# Reading a minibinder's interface with a phosphotransfer protein

The target is a histidine-containing phosphotransfer protein from fabids, a group of flowering plants. Its site is mostly helical, with hydrophobic side chains bordered by polar and charged ones.

Target sequence: MASSAKAELKALVQSLIGQDILNSQFTQLQALRDQTNPDFVVKVVDLFCSDAQNIIKILIKHMYVSQEDTDFHQMDPYVHQLRGCTSSIGAQSMTMACADLYQAFAARNKKMCLKVLHKIECEYFTLYDKLRDVVQVVQPTTSGC

Starting minibinder, 63 residues: MTEDQKRELKRILKDKIRRLMPEASPEVAERLRDMLDYLERGGPKFTATEQIVFMALIKRLEA

Here is the predicted structure of the unmutated complex.
């Protein structure tokens, strides 16, 4: 990676940490890359976006389809999975929102669950856009040619 | 994989996680604790994101 791209990536990541979109765990993630897996950060970002988007869709769908007797027990593993994947990449704001979601699920408060889920969805799309910027800096040749 | 092979793999992973926790940052230690809880209690399945990150972390600390 060119030295200007390294500086650009570092500045982008530090900016996202300053906004609480990411935390220092993301820089630890970057440090896990090695010669045997040079695409590690890109692979993790791609897996995260797929996992998070899928889990959020599942949670929202169950809240709307199950109008009267939302099965919070059936949904609980998905809340844990969402918290797990957000924590593993250092998605600070989303991890905090997952804690709010867990509390709303524990209280069986459907209106609060939907409110927090929509907040999480908005935060996911913000993070998605920023992670696209990160991937673009790491692999600019895929977008240019 | 046999039940004996699964049990042995779980034991090996638990030992590695316990060895890593004292030296981990607070954030990493929390995730290691979540993985340990999963292995001990059979909690929610890990996402693909978690699996790739945890395996890379374990590989780094074993080197």
């Amino acid at each position: 990676m060119a030295s200007s791209a390294k500086a650009e990536l570092k500045a982008l990541v530090q900016s996202l940490i300053g906004q609480d979109i990411l935390n220092s765990q993301f820089t630890q993630l970057q440090a896990l890359r090695d010669q045997t897996n040079p695409d590690f950060v890109v692979k993790v970002v791609d897996l995260f976006c797929s996992d998070a988007q899928n889990i959020i869709k599942i949670l929202i769908k169950h809240m709307y389809v199950s109008q009267e007797d939302t099965d919070f027990h059936q949904m609980d593993p998905y809340v844990h999975q969402l918290r797990g994947c957000t924590s593993s990449i250092g998605a600070q704001s989303m991890t905090m929102a997952c804690a709010d979601l867990y509390q709303a699920f524990a209280a069986r408060n459907k209106k609060m669950c939907l409110k927090v889920l929509h907040k999480i969805e908005c935060e996911y799309f913000t993070l998605y856009d920023k992670l696209r910027d990160v991937v673009q800096v790491v692999q600019p040749t895929t977008s240019g040619c | 994989m046999t039940e004996d092979q699964k049990r042995e793999l779980k034991r090996i992973l638990k030992d590695k996680i316990r060895r890593l926790m004292p030296e981990a940052s607070p954030e990493v230690a929390e995730r290691l604790r979540d993985m340990l809880d999963y292995l001990e209690r059979g909690g929610p399945k890990f996402t693909a994101t978690e699996q790739i990150v945890f395996m890379a972390l374990i590989k780094r600390l074993e080197a």

Every structure and outcome here is a computed prediction, and none comes from an experiment. Each candidate is built from the reference, the best design so far, and compared with it. Swapped residues belong to the binder, and the partners they touch belong to the target.

## Glutamate 27 to leucine

Q: Glu27, in the binder's second helix, has no lasting target contact. What does leucine do here?

A: The swap is predicted to be neutral, and the reference stays. Leucine only grazes Gln25 and Gln28, probably burying too little surface to matter.

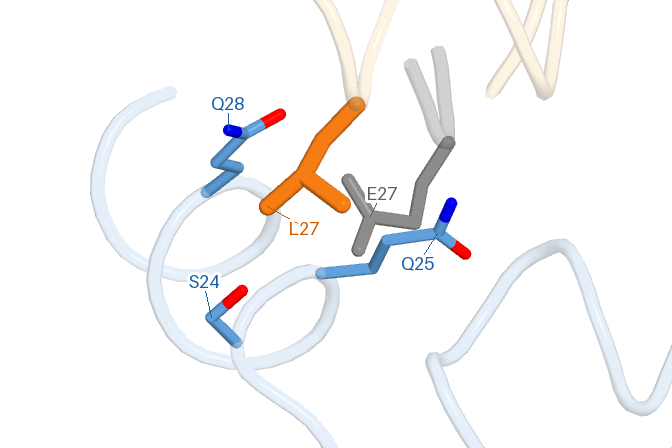
Glutamate 27 (gray) to leucine (orange), with target Ser24, Gln25 and Gln28 (blue). In every panel, a dashed line is a polar contact in that particular model; the text follows the consensus of the predictions, so the two can differ.

## Threonine 47 to methionine

Q: Loop residue Thr47 rests against Asp51, Gln81 and Cys85. How does methionine fare?

A: It is predicted to be damaging. Methionine keeps those partners and adds Ile55, so the contacts do not explain the setback.

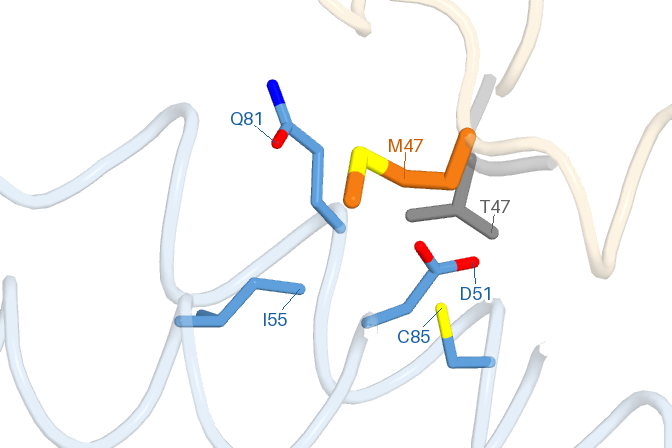
Threonine 47 to methionine, with target Asp51, Ile55, Gln81 and Cys85.

## Glutamate 50 to glutamine

Q: Glu50, in the third helix, lies against Gly84. What if it becomes glutamine?

A: This is predicted to stabilize the complex greatly, and the candidate becomes the reference. Gln50 still meets Gly84. Binder Glu27 and Arg31 gain hydrogen bonds to target Gln28 and Gln25 respectively, and binder Tyr38 reaches Gln81, while binder Thr47 leaves Asp51. A neutral amide is probably easier to bury here than a charge.

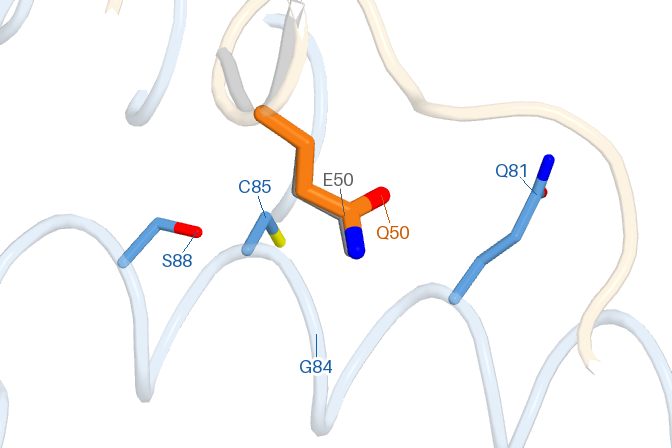
Glutamate 50 to glutamine, with target Gln81, Gly84, Cys85 and Ser88.

## Aspartate 4 to alanine, alanine 48 to threonine

Q: Asp4, in the first helix, has no regular partner. Ala48, in the third, touches Leu47 and hydrogen-bonds through its backbone to Asp51. What follows from swapping both?

A: By the model, binding is far less likely. Thr48 keeps both contacts and Ala4 makes none, but binder Glu27 and Arg31 lose their new hydrogen bonds. Neither swap can be blamed alone.

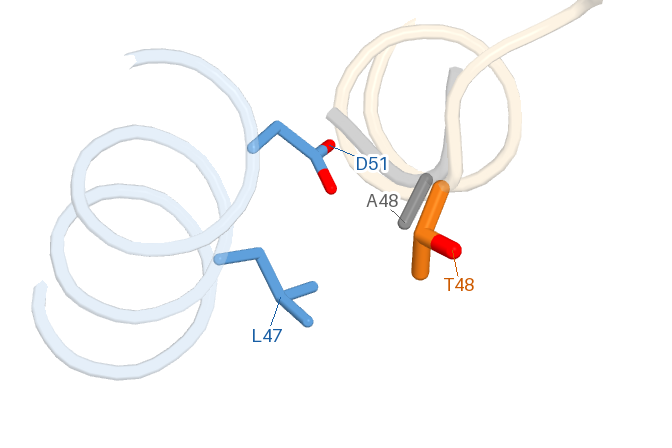
Alanine 48 to threonine, with target Leu47 and Asp51.

## Aspartate 34 to glutamate

Q: Asp34, in the second helix, brushes Ser87 in this reference. Does a longer acid matter?

A: It is predicted to destabilize the complex. Glu34 only skims Gln25 and Ser87, and binder Glu27 loses its bond to Gln28. The added length seems to find no useful partner.

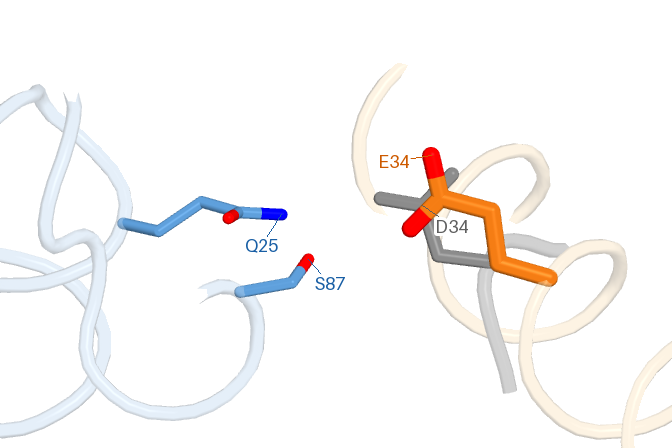
Aspartate 34 to glutamate, with target Gln25 and Ser87.

## Alanine 48 to tyrosine, glutamine 50 to leucine

Q: Ala48 meets Leu47 and Asp51, and Gln50 meets Gly84. How do tyrosine and leucine compare?

A: Together they are predicted to be severely damaging. The binder cannot be placed reliably, so its contacts are unknown. Crowding at 48 or losing the amide at 50 could be responsible.

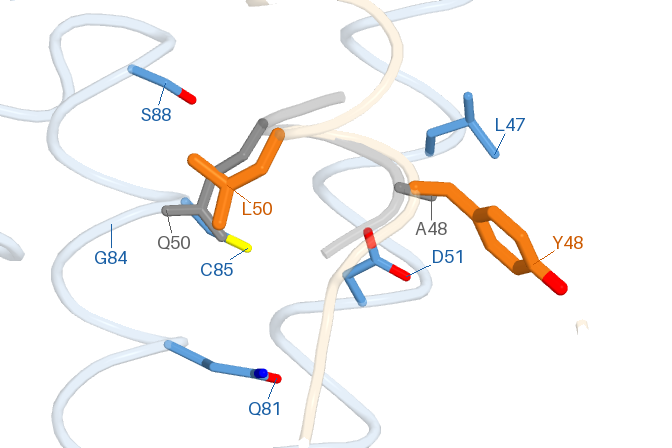
Alanine 48 to tyrosine and glutamine 50 to leucine, with target Leu47, Asp51, Gln81 and Gly84.

## Leucine 57 to arginine

Q: Leu57, in the third helix, leans on Leu32. What happens with arginine?

A: Strong destabilization is predicted. Arg57 still reaches Leu32, but binder Glu27 and Arg31 lose hydrogen bonds to Gln28 and Gln25. A charge probably suits this hydrophobic spot poorly.

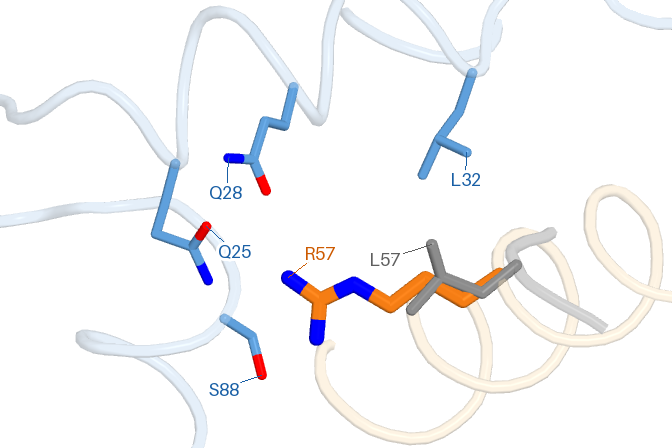
Leucine 57 to arginine, with target Gln25, Gln28, Leu32 and Ser88.

## Leucine 57 to valine

Q: And if the same leucine, beside Leu32, becomes valine?

A: Valine is predicted to be tolerated, leaving the reference unchanged. It touches Leu32 only lightly, which suggests that nonpolar character matters more here than reach.

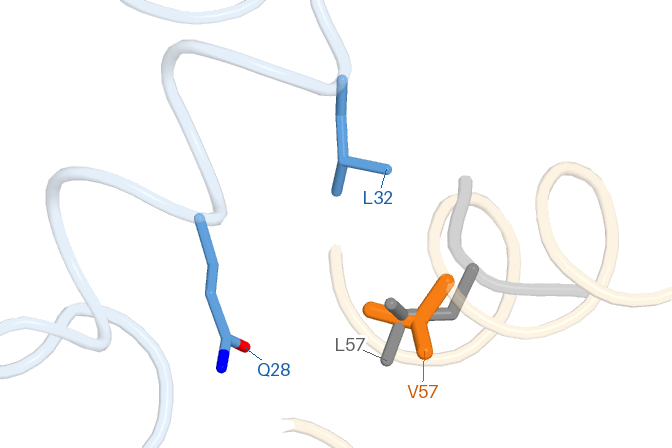
Leucine 57 to valine, with target Gln28 and Leu32.

## Arginine 31 to alanine

Q: Arg31, in the second helix, hydrogen-bonds to the backbones of Gln25 and Ser88 and the side chains of Gln25 and Gln28. What does alanine change?

A: The candidate is much less likely to bind, by the model. Ala31 scarcely reaches Gln25. A methyl group cannot supply those bonds, which probably explains the loss.

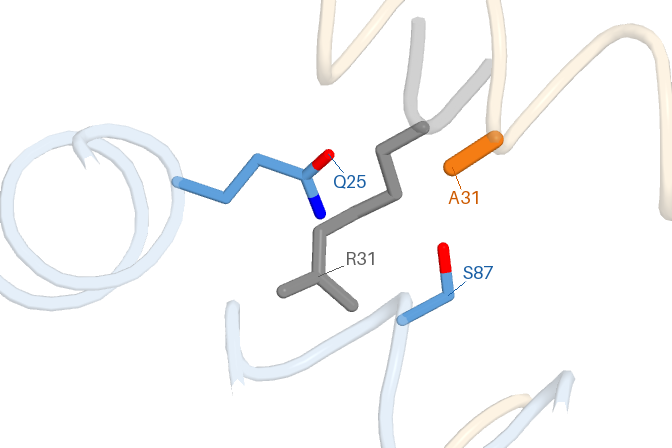
Arginine 31 to alanine, with target Gln25 and Ser87 and the old binder overlaid on the new pose.

## Lysine 59 to histidine, arginine 60 to tyrosine

Q: Late in the third helix, Lys59 hydrogen-bonds to Thr36, and Arg60 to the backbones of Ala31 and Leu32. What do two rings do here?

A: The pair is predicted to be highly damaging. His59 has no lasting contact, and Tyr60 lies against Leu32 and Gln35 without hydrogen bonds. The lost bonds are a plausible cause, though each swap's share is unknown.

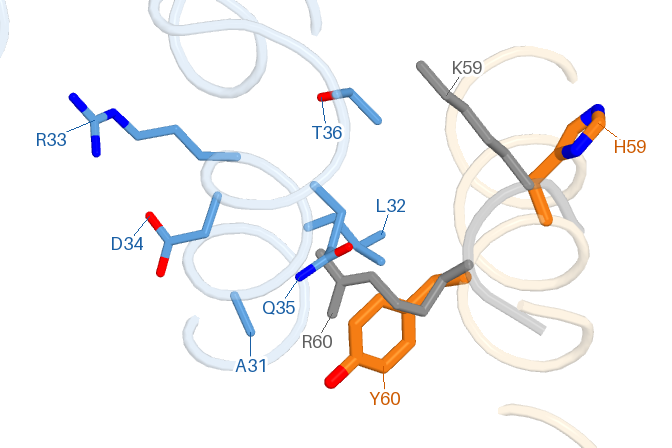
Lysine 59 to histidine and arginine 60 to tyrosine, with target Ala31 through Thr36.

## Glutamate 30 to lysine

Q: Glu30, in the second helix, just grazes Gln25. Does reversing its charge matter?

A: Binding becomes less likely, by the model. Lys30 has no steady partner, so contacts explain little. A positive charge beside binder Arg31 may be unfavorable.

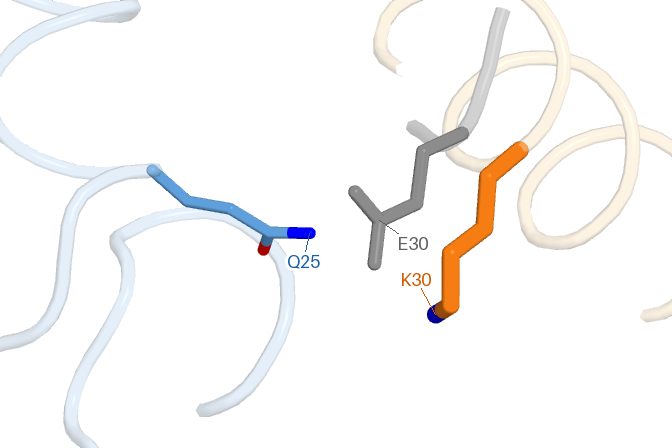
Glutamate 30 to lysine, with target Gln25.

## Methionine 35 to isoleucine

Q: Met35, also in the second helix, lightly touches Ser88. What about isoleucine?

A: The swap is predicted to destabilize the complex sharply. Ile35 loses touch with the target, and binder Glu27, Arg31 and Tyr38 shed contacts. Branching near the backbone may shift how the helix sits.

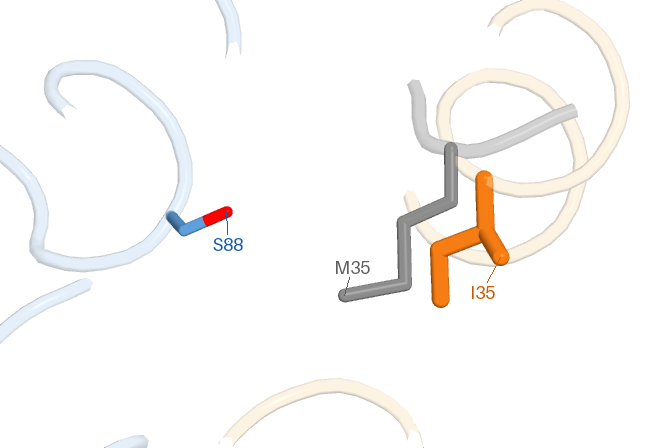
Methionine 35 to isoleucine, with target Ser88.

## Arginine 31 to glutamine

Q: Arg31 bonds to Gln25, Gln28 and Ser88. How does glutamine, also polar, compare?

A: It is predicted to be very damaging. Gln31 rests on Gln25 without hydrogen bonds. Taken with alanine, this suggests that the position needs arginine's reach and multiple donors.

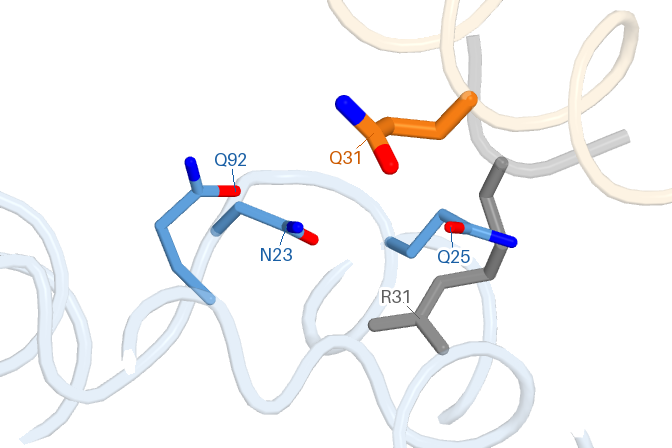
Arginine 31 to glutamine, with target Asn23, Gln25 and Gln92 and the old binder overlaid on the new pose.

## Tyrosine 38 to phenylalanine, arginine 41 to isoleucine

Q: In the second helix, Tyr38 covers His80, Gln81 and Gly84, while Arg41 brushes His80. What comes of making both nonpolar?

A: The pair is predicted to be advantageous and joins Gln50 in the reference. Phe38 keeps His80 and Gln81, and Ile41 settles against His80. Better packing around that ring may explain the gain, but neither swap is tested alone.

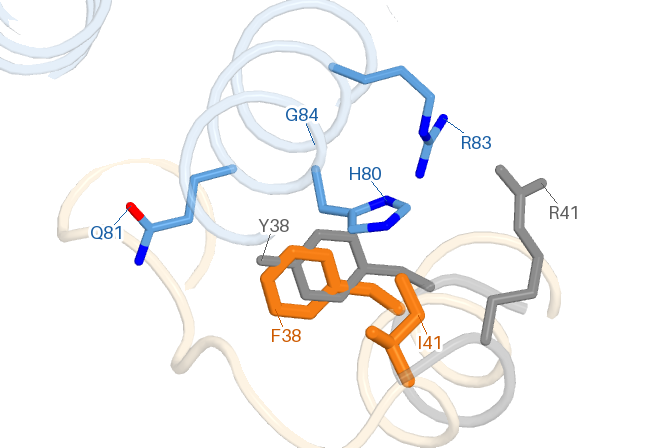
Tyrosine 38 to phenylalanine and arginine 41 to isoleucine, with target His80, Gln81, Arg83 and Gly84.

## Proline 44 to valine, leucine 57 to arginine

Q: Loop residue Pro44 touches Pro77 and Gln81, and Leu57 touches Leu32. How does this combination fare?

A: The model makes it less likely to bind. Val44 meets Pro77 and His80, and Arg57 keeps Leu32. Binder Arg31 loses its bonds to the target backbone, and binder Asp34 loses a salt bridge to Arg83. Arginine's earlier result makes it a suspect, while valine's role is unclear.

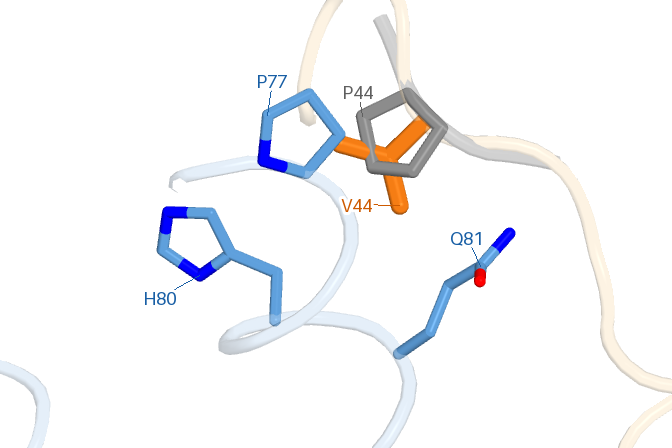
Proline 44 to valine, with target Pro77, His80 and Gln81.

## Lysine 45 to alanine

Q: Lys45, in the loop, hydrogen-bonds through its backbone to Gln81. What if it shrinks to alanine?

A: The swap is predicted to be tolerated, and the reference stands. Ala45 makes the same bond, so the long side chain appears dispensable.

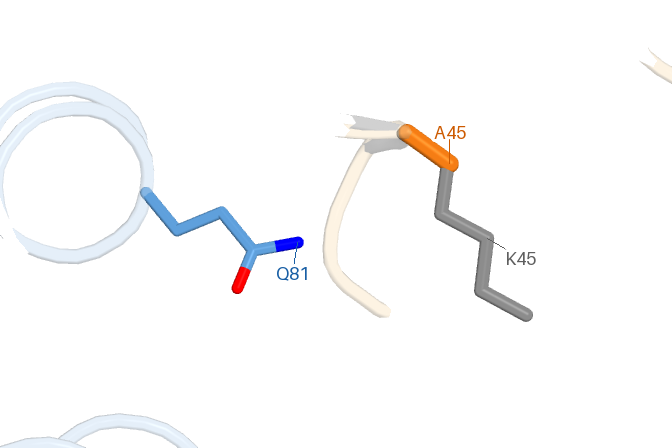
Lysine 45 to alanine, with target Gln81.

## Leucine 57 to arginine, in the current reference

Q: Leu57 still sits against Leu32. What does arginine alone do with binder Phe38 and Ile41 present?

A: Again it is predicted to be severely damaging. Arg57 merely skims Gln25, Leu32 and Ser88. Binder Arg31 and Asp34 lose the same bonds as in the candidate with Val44, suggesting that arginine is enough to disturb them.

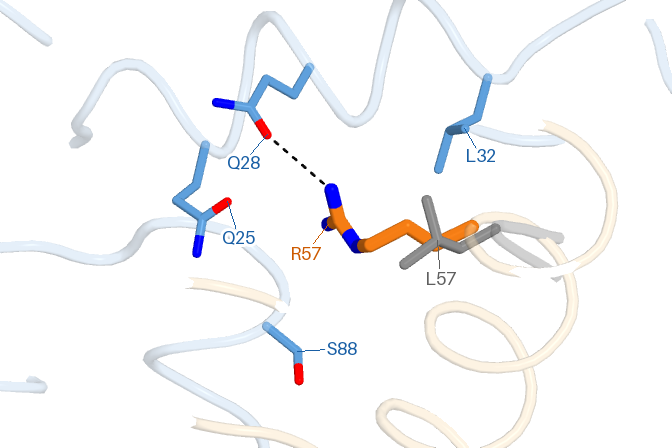
Leucine 57 to arginine, with target Gln25, Gln28, Leu32 and Ser88.

## Lysine 45 to glycine

Q: Lys45 holds Gln81 through a backbone bond. What happens with glycine, which has no side chain?

A: Glycine is predicted to destabilize the complex, although the bond persists. Since alanine is tolerated, extra loop flexibility is the likely cost.

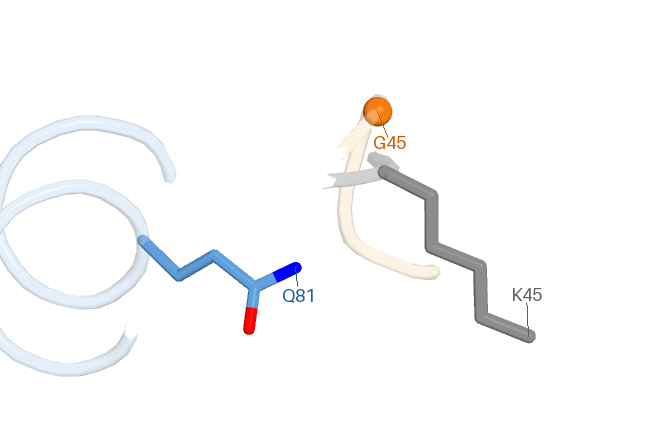
Lysine 45 to glycine, with target Gln81.

## What this target wants

The best design carries glutamate 50 to glutamine, tyrosine 38 to phenylalanine and arginine 41 to isoleucine. By the model, it is far more likely to bind than the starting design, and its interface is predicted with confidence.

Final sequence: MTEDQKRELKRILKDKIRRLMPEASPEVAERLRDMLDFLEIGGPKFTATQQIVFMALIKRLEA

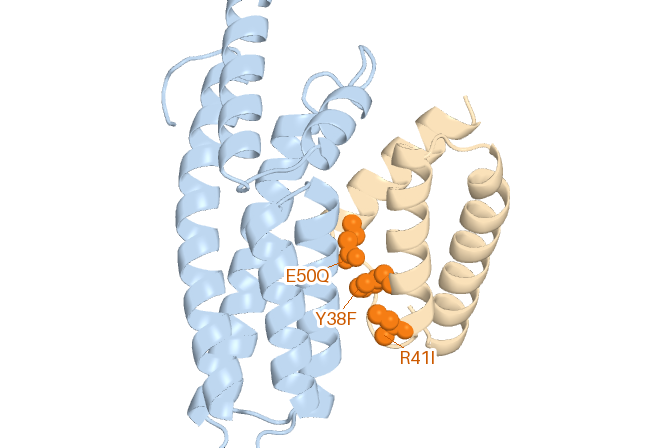
The final complex, with the target pale blue, the binder pale orange and the swapped side chains as orange spheres.

Along the binder's second helix, the predictions favor arginine at 31 for hydrogen bonds to target Gln25 and Ser88, and the short aspartate at 34 beside Arg83 and Ser87. They also favor a nonpolar pair at 38 and 41 against target His80.

In the third helix, they favor neutral glutamine at 50 over target Gly84, an aliphatic residue at 57 beside Leu32, and long hydrogen-bond donors at 59 and 60, tested only together. Binder Thr49 bonds to target Asp51, while binder Ile52, Val53 and Ala56 cover the target's hydrophobic patch of Leu29, Phe40, Val44 and Leu47, though no candidate varies these positions.

The predictions argue against arginine at 57, methionine at 47, glycine at 45 and, more tentatively, larger residues at 48. They also favor keeping binder Glu30 and Met35 over lysine and isoleucine, even though both make little contact with the target.